# Nanobody substitutions at the interface with a cyanobacterial DUF1707 protein

The target was a DUF1707 domain-containing protein from Synechococcaceae cyanobacterium SM2_3_1, possibly a single domain of it: MDIASVRAIVDRALADGKLTAAEHDEIEAAILADGVVTVEEMELLESIAEQVRQGQIELIGPDGRPV

The starting binder was a nanobody (VHH): QVQLVESGGGLVQAGDSLRLSCAASGRTDIIYSVAWFRQAPGKEREFVAAILLRSGITYYADSVRGRFTISKDNAKNTVNLRMNSLKSEDTAIYYCAAAVILNLGSLSKPGGYDYWGQGTQVTVSS

The site examined was mainly helical, with target residues I31, L32, M42, L45, I48, A49 and V52 providing nonpolar surface, and H24, D25, E28 and E46 polar groups. It also included V37, the strand residue L59 and the C-terminal loop from G61 to V67.

All structures were modelled, and all effects on binding were predicted by scoring those models rather than measured. Each candidate was made from and compared with the best design so far, called the parent. Numbering is sequential along each chain and follows no antibody scheme. Substituted residues belong to the binder, and their contact partners to the target.

## The helical face and the C-terminal loop

The first candidate carried R54K in CDR2. R54 had no assignable partners, because the starting nanobody could not be placed reliably on the target. The candidate was far superior by the score and became the parent. K54 lay against target D25 and formed a salt bridge with it. Arginine is also positive, so charge alone could not explain the gain; the smaller lysine tip may have fitted better.

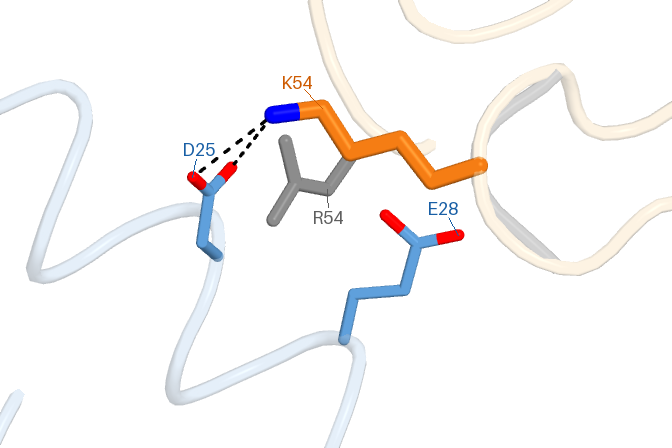
R54K near target D25 and E28, with the old binder laid onto the new pose; in close-ups the old side chain is gray, the new one orange and target residues blue. Dashes in these pictures mark polar contacts in a single prediction; a bond that most other predictions lack is treated as absent in the text.

I101T and S106I were combined in CDR3. I101 had nestled among target H24, I48, A49, V52 and L59, while S106 had hydrogen-bonded to E46. The pair was predicted to be severely damaging, and no dependable pose remained. Threonine would fill the largely nonpolar pocket less well and isoleucine lacks the serine hydroxyl, but neither effect was isolated.

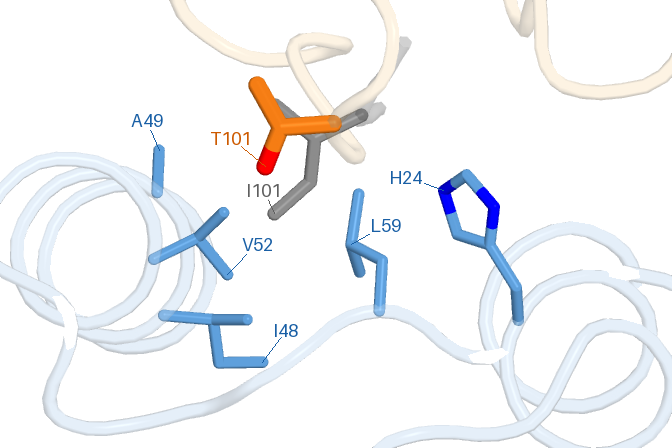
I101T with target H24, I48, A49, V52 and L59.

S55R replaced a CDR2 serine that only grazed target E28 and L32. This candidate was inferior by the score, even though R55 formed a salt bridge with E28 and touched A29. Binder Y32 meanwhile gave up its hydrogen bonds to H24 and D25 for one to E28, suggesting that the new ion pair came at the cost of existing interactions.

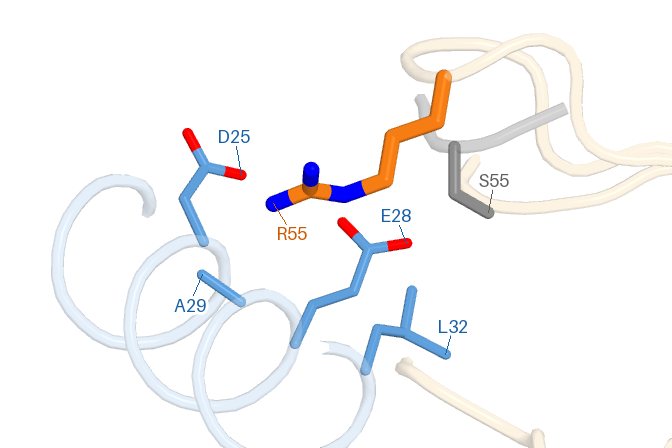
S55R with target D25, E28, A29 and L32.

In CDR1, R27K altered an arginine that paired with target D63, hydrogen-bonded to the backbone of R65 and P66, and rested on R65 despite their shared charge. The prediction was that lysine would be damaging. K27 kept only a marginal contact with P66. The broad guanidinium group, with its several hydrogen-bond donors, probably spanned this loop in a way that a single amine could not.

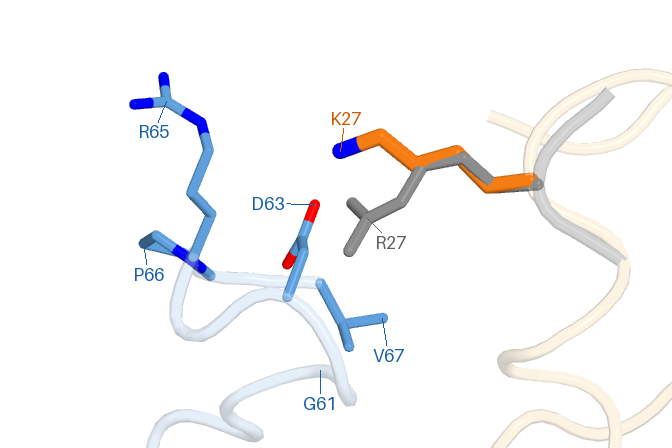
R27K with target D63, R65, P66 and V67.

## CDR2 and CDR3 around E28 and E46

L52N in CDR2 was paired with G112F in CDR3. Both original residues made only light contact, L52 with target E28 and L32, and G112 with target R53. The score placed this candidate far below the parent. N52 hydrogen-bonded to E28, F112 lay on E46, A49 and R53, and binder K109 gained a salt bridge with E46, while binder Y32 lost its bond to H24. These mostly added contacts did not explain the decline.

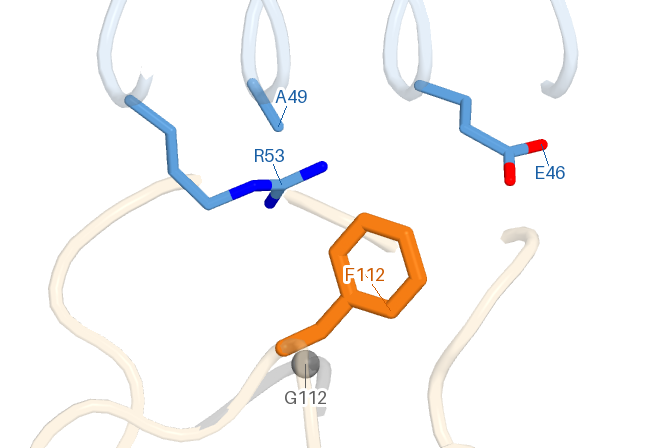
G112F with target E46, A49 and R53.

L102E changed a CDR3 leucine whose side chain touched target E28 and L45 and whose backbone hydrogen-bonded to H24. It was predicted to be highly damaging, leaving the binder without a credible placement. A carboxylate here would probably be both repelled by E28 and poorly solvated against L45.

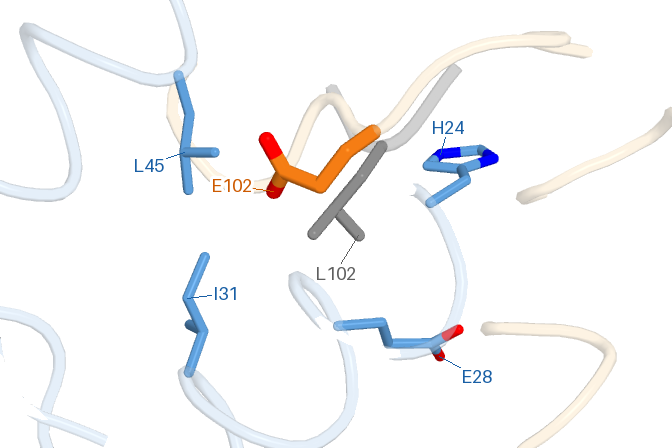
L102E with target H24, E28, I31 and L45.

Another candidate combined L52Q and S106F, replacing the leucine that skimmed target E28 and L32 and the serine bonded to E46. It was far inferior by the score and yielded no reliable pose. Lost nonpolar character at 52 or added bulk at 106 could have been responsible, but neither position was varied alone.

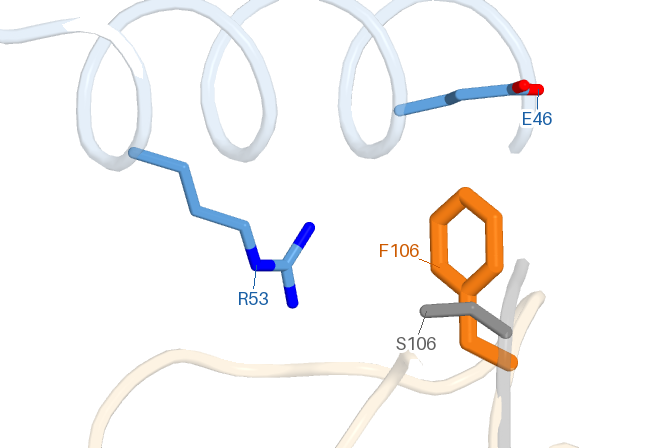
S106F with target E46 and R53.

## The surface around H24 and D25

Y32R replaced a CDR1 tyrosine that lay on target H24 and hydrogen-bonded to H24 and D25. The substitution was predicted to be advantageous, and it joined K54 in the new parent. R32 still rested on H24, but also formed salt bridges with D25 and E28 and a hydrogen bond to the A21 backbone. Arginine appeared well placed to complement both carboxylates at once, outweighing a new close approach between binder D29 and the like-charged target D63.

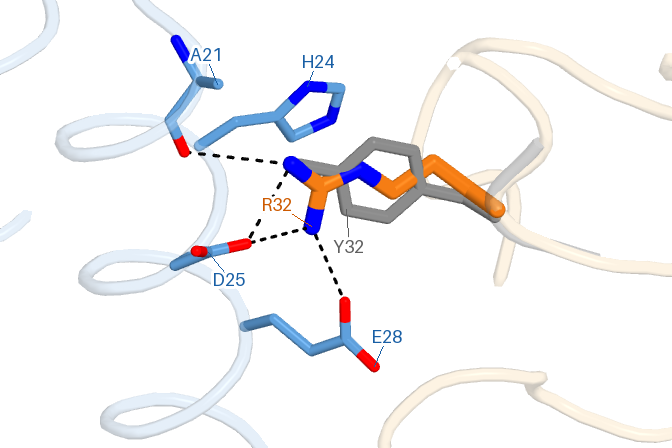
Y32R with target A21, H24, D25 and E28.

L102M and G111F were introduced together in CDR3. L102 had contacted target H24, E28 and L45, and G111 had made a backbone hydrogen bond to R53. The score was essentially unchanged, so the parent was retained. M102 preserved the leucine contacts and reached L32, whereas F111 only brushed E46 and R53. Binder V100 gained contact with L59 as I101 lost I48 and V52, so gains and losses may have cancelled.

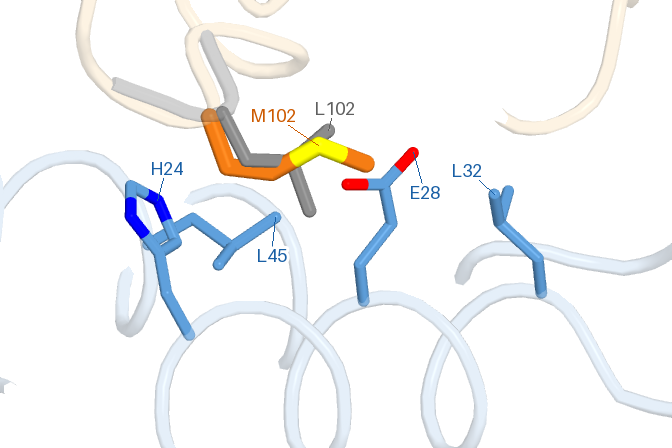
L102M with target H24, E28, L32 and L45.

K54Y exchanged the lysine paired with target D25 for an aromatic residue. By the score, the result was inferior. Y54 lay against D25 and E28, and binder L52 and S55 gained contacts with E28, but the salt bridge disappeared, as did the bond from binder R32 to the A21 backbone. The ring may have been too bulky for this polar cluster, and it supplied no hydrogen bond of its own.

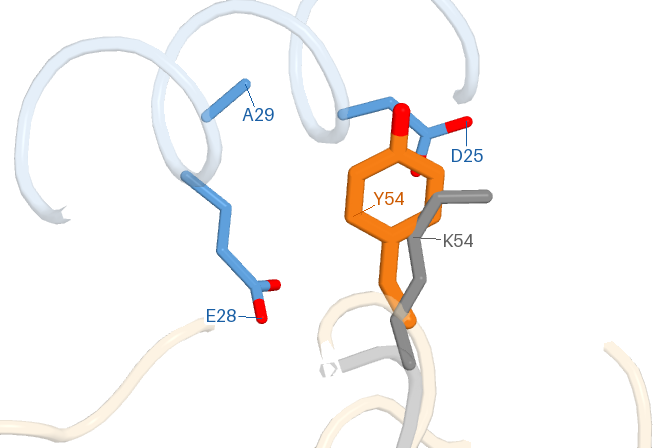
K54Y with target D25, E28 and A29.

## The CDR3 footprint and the adjoining acidic patch

G105Y added a large side chain where glycine had scarcely met target M42 and E46. It was predicted to be tolerated, without a clear benefit, and was not kept. Y105 covered M42, E43 and E46, and binder N103 and L104 gained contacts with E46 and M42, respectively. Loss of the backbone bond from L102 to H24, and of the packing of K54 on D25, may have offset this.

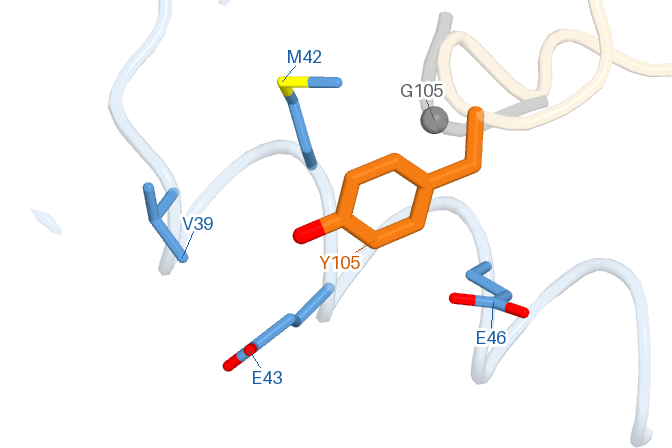
G105Y with target V39, M42, E43 and E46.

G111A modified the glycine whose backbone bonded to target R53. Candidate and parent scored about equally, and the glycine stayed. A111 lost the bond and made only slight contact with R53, which suggested that this peripheral interaction contributed little.

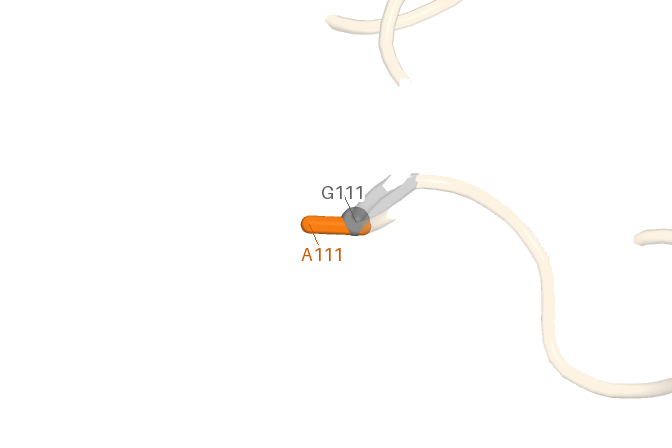
G111A, with no target residue close enough to be drawn.

L104D replaced a leucine seated against target V37 and L45. The predicted effect was severely damaging, and the complex could no longer be modelled with confidence. Aspartate presumably removed hydrophobic packing while bringing a charge to a surface unable to compensate for it.

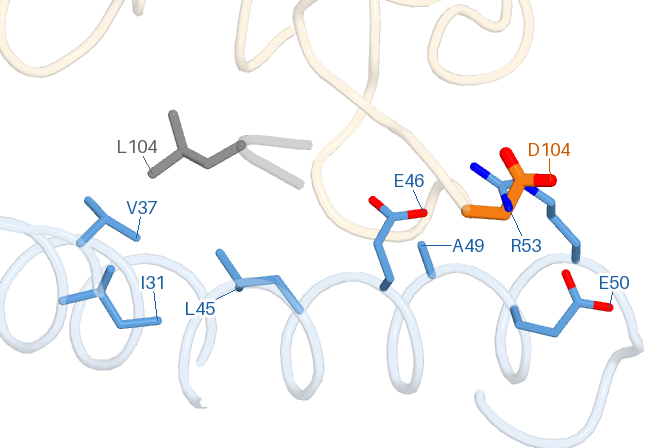
L104D laid onto the parent's pose, with target residues including I31, V37, L45 and E46.

K54N removed the charge from the residue that formed a salt bridge with target D25. Asparagine was predicted to be tolerated but no better, so lysine was retained. N54 hydrogen-bonded to both D25 and E28. Together with the arginine and tyrosine results, this implied that position 54 needed a well-fitting hydrogen-bond donor more than a positive charge, at least with binder R32 present.

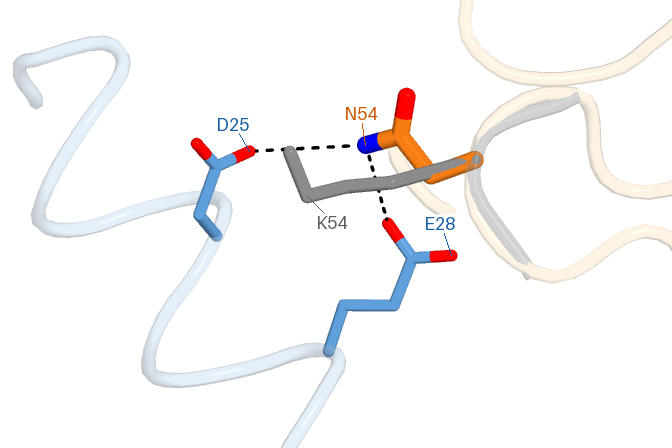
K54N with target D25 and E28.

## CDR1 at the P62 loop

D29F replaced an aspartate that touched target P62 and lay close to the negative charge of D63. The score barely moved, and the parent stood. F29 rested on P62 and D63, but binder R27 lost its packing and backbone bond with R65, perhaps cancelling any relief of repulsion.

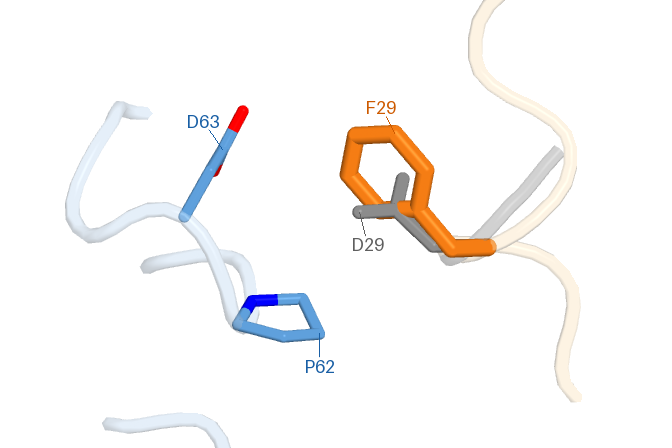
D29F with target P62 and D63.

I30Y enlarged the neighboring residue, which had contacted target V67. This substitution was predicted to be damaging. Y30 reached both P62 and V67, and binder V100 gained L59, while R27 again parted from R65. Since a similar loss had been tolerated with D29F, the contacts did not fully account for the outcome.

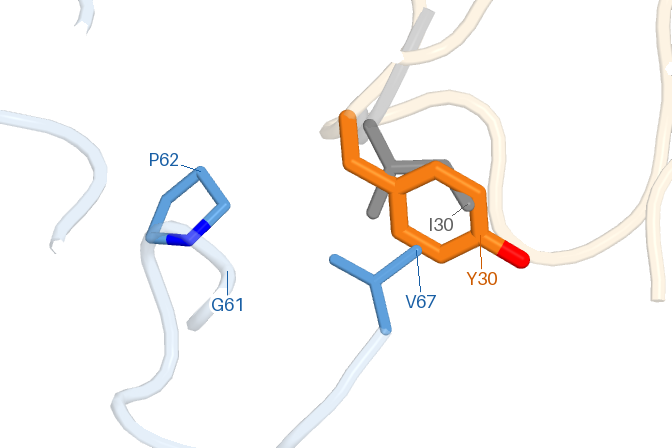
I30Y with target G61, P62 and V67.

## CDR3 along the L45 surface

L102F was combined with G105P. L102 had lain on target E28 and L45 with its backbone bonded to H24, and G105 had only fleeting contact with M42 and E46. The candidate was superior by the score, and both substitutions passed into the parent. F102 kept the leucine contacts and extended to I31 and L32, P105 settled on M42, L45 and E46, and binder L104 gained M42. Broader nonpolar coverage was the likely reason, perhaps helped by proline stiffening the loop, although neither substitution could be credited alone. Binder S106 lost its hydrogen bonds to E46, which were therefore apparently dispensable here.

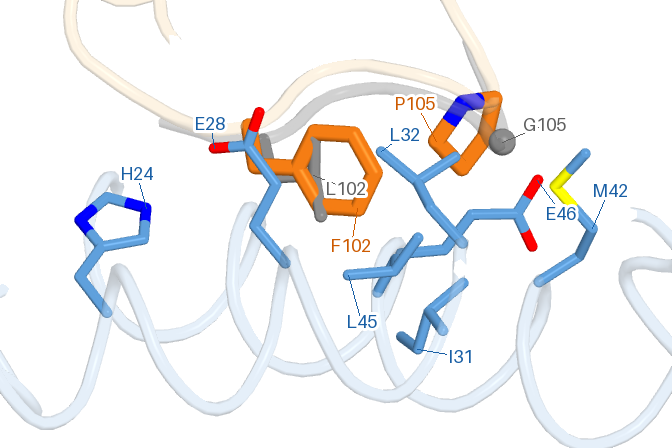
L102F and G105P with target H24, E28, I31, L32, M42, L45 and E46.

F102Y added a hydroxyl to the ring that contacted target E28, I31, L32 and L45. Tyrosine was inferior by the score. Y102 retained the backbone bond to H24 and the other packing, but lost L32. The hydroxyl gained no hydrogen bond and was probably ill suited to this mostly nonpolar patch.

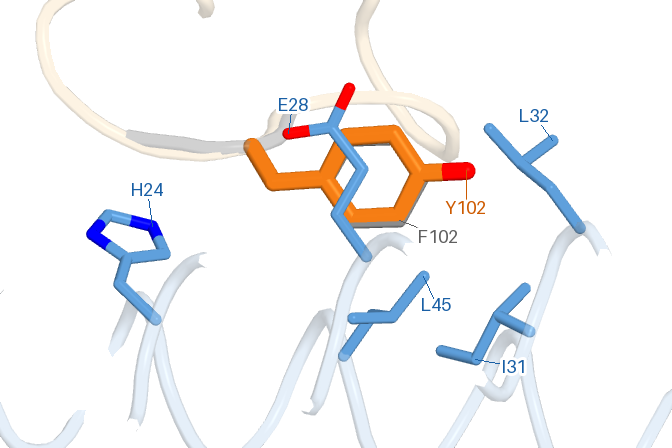
F102Y with target H24, E28, I31, L32 and L45.

## The resulting interface

The best design carried Y32R, R54K, L102F and G105P. It was far superior to the starting nanobody by the score, and its interface was predicted with confidence.

Final sequence: QVQLVESGGGLVQAGDSLRLSCAASGRTDIIRSVAWFRQAPGKEREFVAAILLKSGITYYADSVRGRFTISKDNAKNTVNLRMNSLKSEDTAIYYCAAAVIFNLPSLSKPGGYDYWGQGTQVTVSS

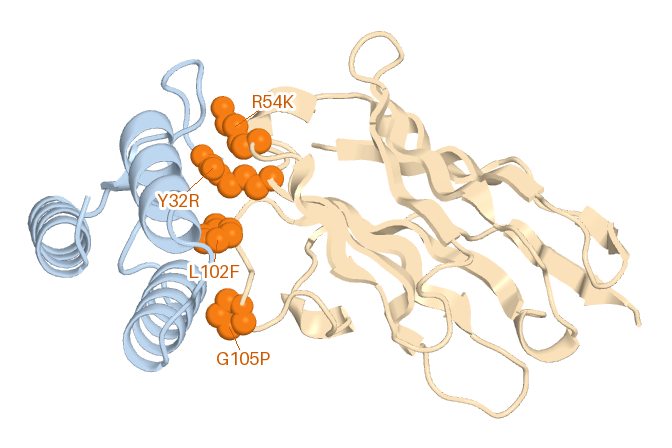
The whole final complex, with the target pale blue, the binder pale orange and the side chains that differ from the start as orange spheres.

The predictions favored a nonpolar CDR3 core. Binder I101 filled the pocket lined by target I48, A49, V52 and L59, F102 covered I31, L32 and L45, and L104 and P105 extended the packing across V37, M42 and L45. Beside this core, they favored hydrogen-bond donors toward target D25 and E28: arginine at binder position 32, and lysine or asparagine at 54. At the C-terminal loop, they preferred arginine at 27 for target D63 and the nearby backbone, and isoleucine at 30 against V67. Positions 29 and 111 were more permissive.

The predictions disfavored acidic residues at 102 and 104, tyrosine at 30, 54 and 102, lysine at 27, and arginine at 55 and, in the starting context, at 54. Changes at 52, 101, 106 and 112 fared poorly, but were tested only in pairs. Added contacts tended to bring no predicted benefit when they displaced those of neighboring residues.